Student: What is the target, and where does the binder sit?

Tutor: It is lysozyme g, from a family of animal enzymes that cleave bacterial cell walls. The site combines a loop bearing a tryptophan with neighbouring helices.

Student: Here is the target: MGSHEMAGELPYMNKYKSIIKRVGSNHGVEPSIIAGIISRETRAGTGAGLVNGWGDNGNAFGLMQVDKNWHIPRGRWDSEEHLSQATGILVGIIGSVQRKFPSWTKEQQLRGGLAAYNVGLDKVHCYSRVDEMTTGGDYSMDVLARAQFYRRNGY

And the starting minibinder, 91 residues long: MKPLSEKELQAMAKAIYEEAKKNPEARKAYRIFMDLVYQGATKEELEKAAKGSSPLFELMLELFKYILLTHDEKEARKKFLAIMAQFTPHR

Modelled complex:
Amino acid sequence: MGSHEMAGELPYMNKYKSIIKRVGSNHGVEPSIIAGIISRETRAGTGAGLVNGWGDNGNAFGLMQVDKNWHIPRGRWDSEEHLSQATGILVGIIGSVQRKFPSWTKEQQLRGGLAAYNVGLDKVHCYSRVDEMTTGGDYSMDVLARAQFYRRNGY
Amino acid sequence: MKPLSEKELQAMAKAIYEEAKKNPEARKAYRIFMDLVYQGATKEELEKAAKGSSPLFELMLELFKYILLTHDEKEARKKFLAIMAQFTPHR
């Protein structure tokens, strides 16, 4: 994603800045990481495929696209409750990555958690191919790049 | 009731996930149990919900009870959610 696209997205993401920071603090997750996921999943809520907050042909809900087939979605699609639910899922996944790969660094475990958030931990086998099975083959790398942009912009 | 090893807890969680994956009725129970735990349900609340429920709901309650042997309820809910989320993460 180029810097021009990210700059255009920033005003839409800023609408959620305070709730992103609060959710990040409550869960021990950098706000920039949460913003990175929202950016990748829904372009800060501006994604063309969203219908009343639903994407993925009605299977995924909200700014962070929680899968309704495995979770009961909570809150409005752009609410703090929704962000808290999705971030809690991510935290749980990161914990599981830490148990599966205890020798990975904290940064590697975060990247593994982001990949597993997209594709499932069963598809994460080693760090060098962490994104191989993810959507686009680049999910965790792309989320982290987006997160760096938001960190530089006050997240 | 004796504590299970981490390997045994993981095996129970995997079995729960695989059943929910292949059986739509089991998946409904899975979603409800996960939501109750996420909302902070106590052991007593989960036991009450399990009465007259389904075999998968009871198996999930059993896993939660095993975790409670070595964790207080707050930590048990966190560990339960972490163990289960590894199989069914999305987005």

How are substitutions judged?

Tutor: Every effect comes from comparing predicted interfaces, so structures and outcomes alike are computed, not measured. Each design is made from, and compared with, the best so far, called the template.

Student: What do R31G and R91E do together?

Tutor: They are expected to hurt badly. In the template, binder R31 rests against target N69, W70 and I72, while binder R91 forms a salt bridge with target D56 and lies against E41. The variant cannot be placed reliably, but glycine removes a side chain and glutamate brings negative charge to an acidic patch, so either could be responsible.

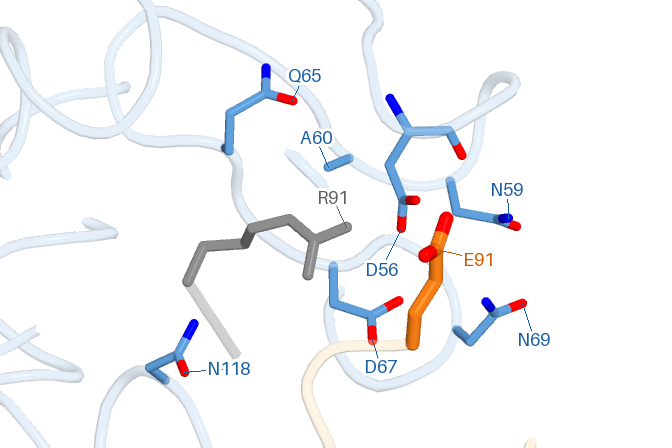
R91E, overlaid on the template's pose, with the old side chain gray, the new one orange and target residues, including D56, Q65 and D67, blue. These views use one predicted model apiece and draw its polar contacts as dashes; only those that persist from model to model count as bonds in the text.

Student: And Y17W, in the first helix?

Tutor: Little change is expected, so Y17 stays. Either ring lies against target W70. Binder Q39 gains a hydrogen bond to target R74, without evident benefit.

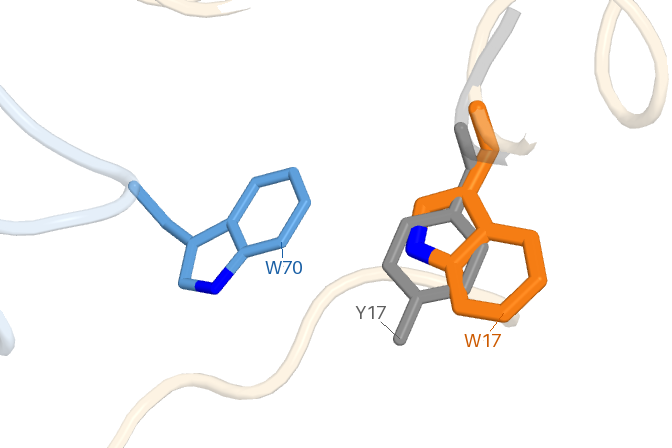
Y17W beside target W70.

Student: What about R31H with T88V?

Tutor: That pair is expected to hurt. Binder R31 and T88 both contact target W70 in the template, and the new pose is uncertain. Histidine has less reach than arginine and valine lacks threonine's hydroxyl, but their effects cannot be separated.

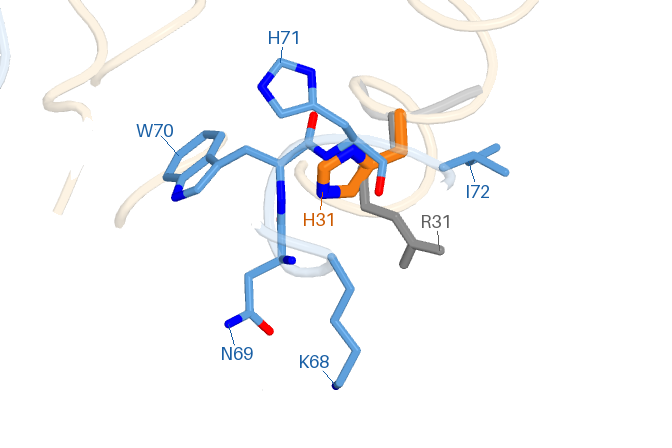
R31H, overlaid on the template's pose, with target K68 through I72.

Student: How do R27M and Q39Y fare?

Tutor: They are expected to hurt. From the binder's second helix, R27 meets target W70 and Q39 meets target R74. No dependable pose emerges for the variant. Losing arginine beside an aromatic ring may cost something, as may fitting in a bulky tyrosine.

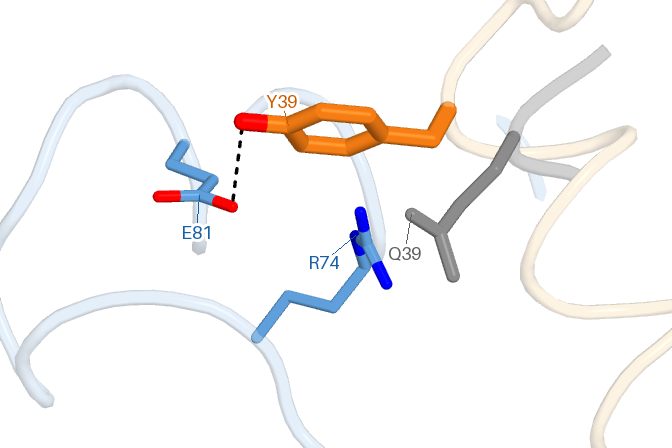
Q39Y near target R74 and E81.

Student: And I83Q, in the fifth helix?

Tutor: It should make little difference and is not kept. Isoleucine only grazes target S96 and R99, and glutamine only grazes R99, so little contact seems at stake.

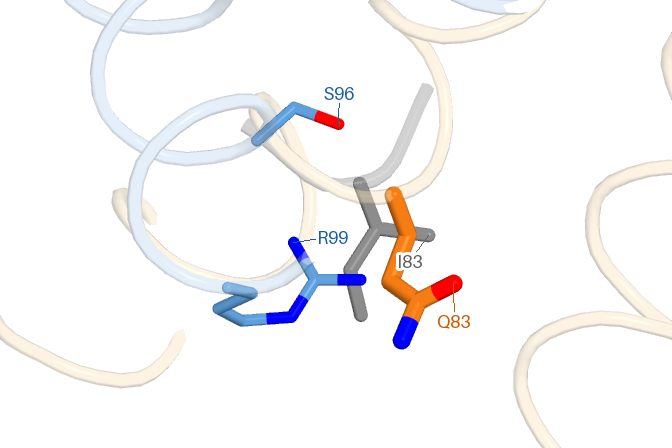
I83Q with target S96 and R99.

Student: What does Q86M do?

Tutor: It is expected to help greatly, and this design becomes the template. Glutamine sits against target S96 and L121, with a backbone hydrogen bond to L121. Methionine loses that bond but keeps both neighbours and adds target R99. Its flexible, nonpolar chain may suit leucine and the hydrocarbon stem of arginine. Elsewhere, binder R91 gains hydrogen bonds to the target backbone at Q65 and D67, while binder A82 loses one to target S96.

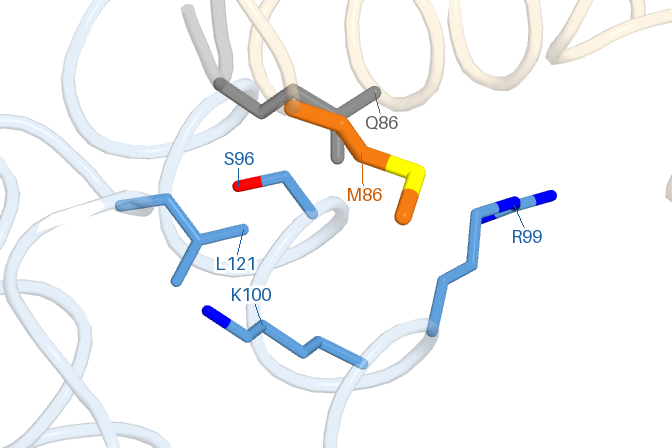
Q86M among target S96, R99, K100 and L121.

Student: What happens with E6F and R31E?

Tutor: Together they are expected to hurt. Binder position 6 trades its salt bridge with target R99 for simple packing. Binder R31 bonds to the backbone of target K68 and lies along W70, H71 and I72, whereas glutamate keeps only I72. Binder Y17, A20 and R27 also lose target W70, suggesting a wider disturbance around that loop.

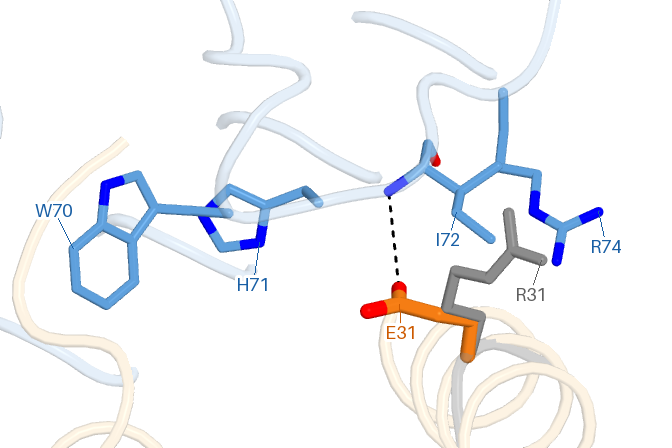
R31E, with the old binder overlaid on the new pose, near target W70, H71, I72 and R74.

Student: And D35P?

Tutor: Expect it to hurt severely. Binder D35 touches target I72 and forms a salt bridge with R74. The variant has no trustworthy pose. Proline removes the charge and, lacking a backbone amide hydrogen, probably disrupts the second helix.

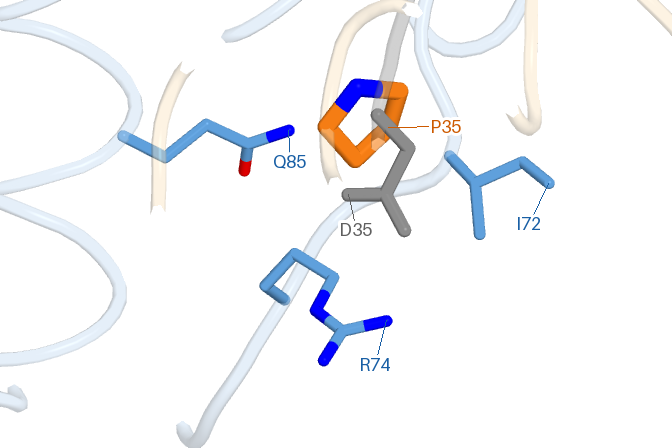
D35P near target I72, R74 and Q85.

Student: How about A82E with H90N?

Tutor: This pair is expected to help, and both join the template. Like alanine, binder E82 contacts target G95, but it adds a salt bridge to R99 and a backbone hydrogen bond to S96. In the binder's tail, N90 settles against target D67, where histidine only skimmed the surface. Binder M86 gives up target R99 but gains a backbone bond to S96. The new charge pair is a plausible explanation, though neither substitution is tested alone.

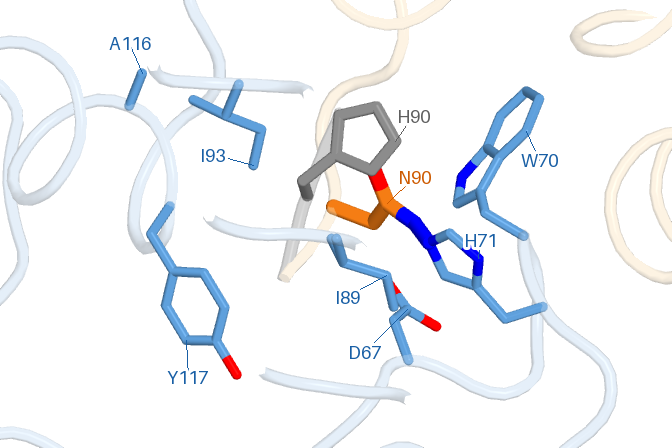
H90N with nearby target residues, including D67, H71 and Y117.

Student: What of R31G with L81M?

Tutor: They are expected to hurt a great deal. Binder R31 spans target N69 through I72 and bonds to the K68 backbone, while glycine scarcely reaches the loop. Binder L81 has no steady contact, and methinee only brushes target G88. Losing arginine is therefore the likelier cause.

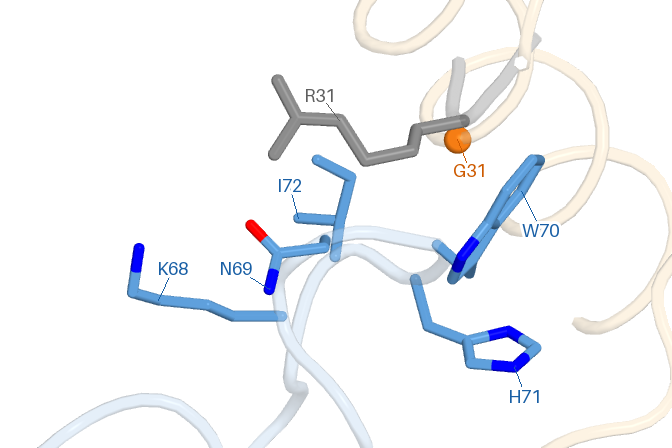
R31G beside target K68 through I72.

Student: And N90T with R91H?

Tutor: That design is expected to hurt. Threonine makes only glancing contact with target D67. Histidine retains packing against target Q65 and Y117 and the backbone bonds, but loses arginine's salt bridge to target E41. A shorter, mostly neutral side chain may suit this acidic patch less well, although threonine could contribute.

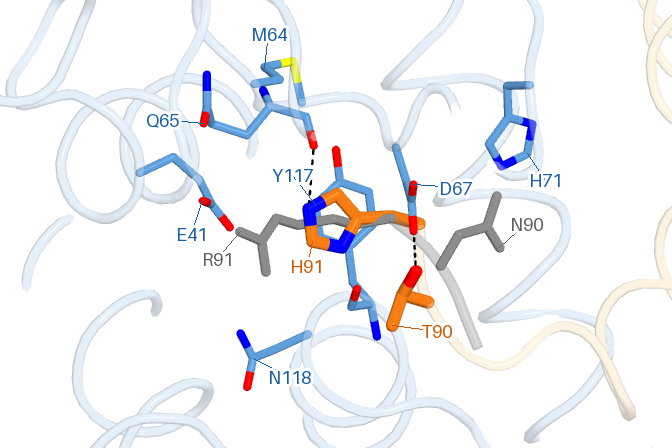
R91H and N90T with target residues including E41, Q65, D67 and Y117.

Student: What does M86I do?

Tutor: It is expected to hurt sharply. Binder M86 lies against target S96 and bonds to it through the backbone. Isoleucine hardly meets target S96, L121 or D122, and binder K79 loses contact with target R99. Being nonpolar seems insufficient here, perhaps because branching near the backbone fits poorly.

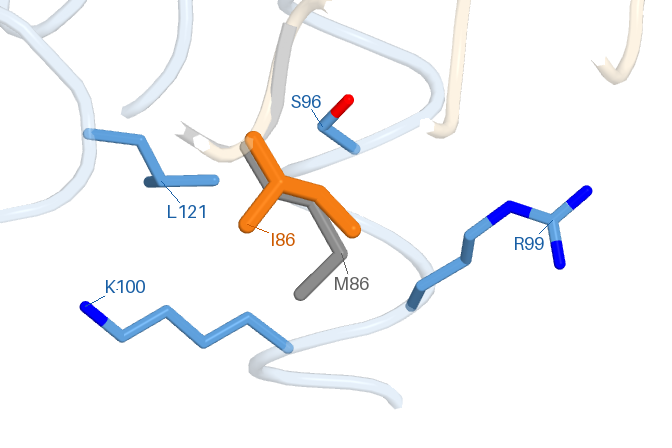
M86I among target S96, R99, K100 and L121.

Student: And N90S?

Tutor: No real change is expected, and N90 remains. Serine replaces packing against target D67 with a hydrogen bond to it, apparently an even trade.

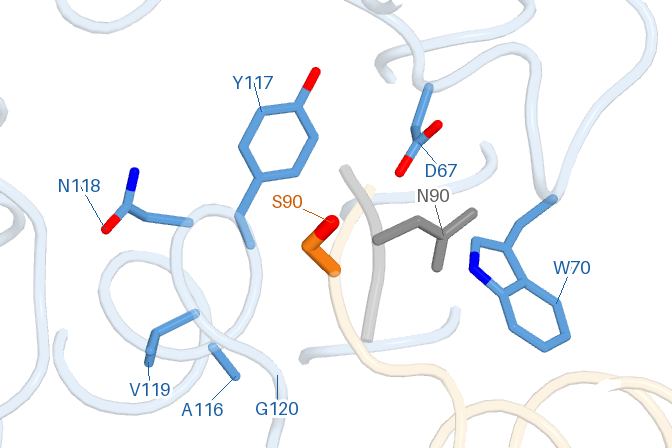
N90S with target residues including D67, Y117 and N118.

Student: How does K79T fare?

Tutor: It is expected to help and is carried forward. Lysine puts a positive charge against target R99, whereas threonine is neutral and scarcely touches it, which probably relieves repulsion. Binder I83 now packs against target R99, and binder M86 against target K100.

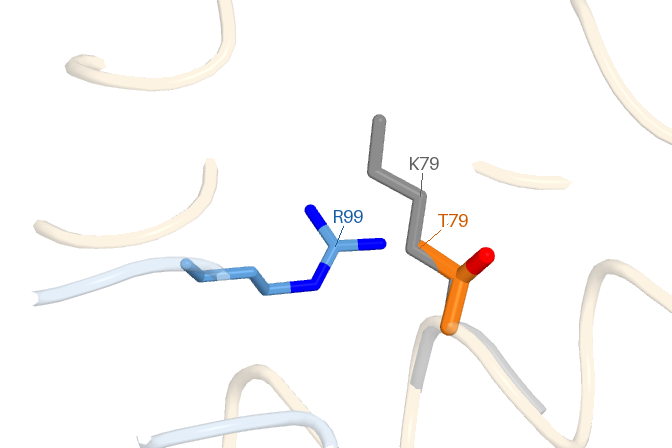
K79T beside target R99.

Student: What about D35S with N90H?

Tutor: The expected effect is neutral, so the template stands. Serine gives up the salt bridge to target R74. Histidine bonds to target D67 and contacts N118 and V119, all of which asparagine only brushes in this template. Losses and gains may cancel, or both may be small. Tolerance of serine here suggests that D35P suffers from more than lost charge.

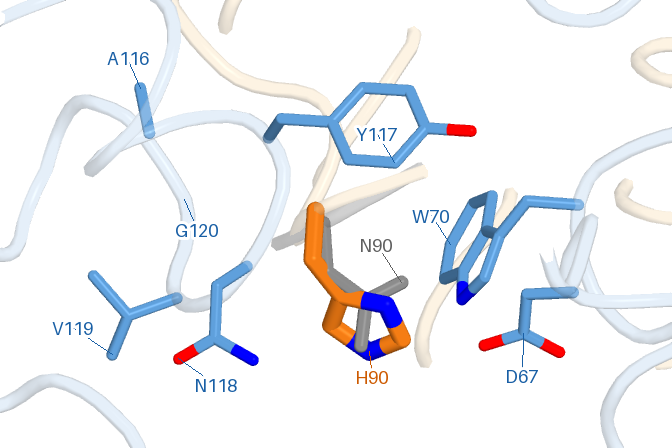
N90H with target residues including D67, N118 and V119.

Student: Which design is best overall?

Tutor: The one carrying Q86M, A82E, H90N and K79T. It is predicted to be far better than the start, with a confidently modelled interface. Its sequence is: MKPLSEKELQAMAKAIYEEAKKNPEARKAYRIFMDLVYQGATKEELEKAAKGSSPLFELMLELFKYILLTHDEKEARKTFLEIMAMFTPNR

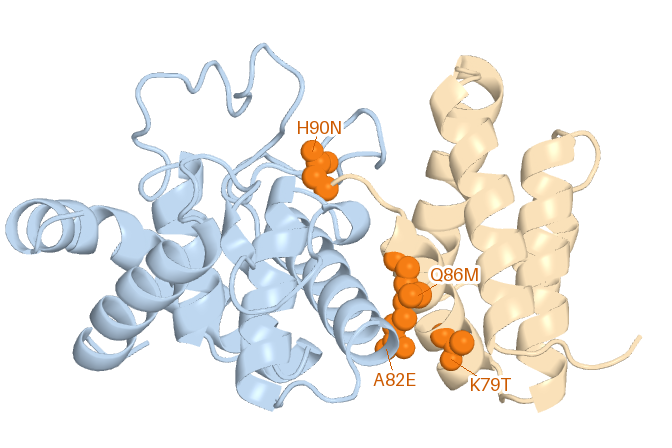
The final complex, with the target pale blue, the binder pale orange and side chains that differ from the start as orange spheres.

Student: So what does this target want from a binder?

Tutor: Around target S96 and R99, the predictions favor flexible methionine at binder position 86, over glutamine and isoleucine, and neutral threonine over lysine at 79. The best design also offers R99 two acidic partners, binder E6 and E82.

At the target's loop, they favor surrounding W70 with binder Y17, A20, R27, Y30 and a long arginine at 31. In the tail, they favor binder R91 facing target E41. The evidence for R31 and R91 comes from paired substitutions. Binder position 90 looks more permissive, accepting asparagine or serine.

They disfavor proline at binder position 35, branching at 86, and designs that shorten R31 or R91 or reverse their charge.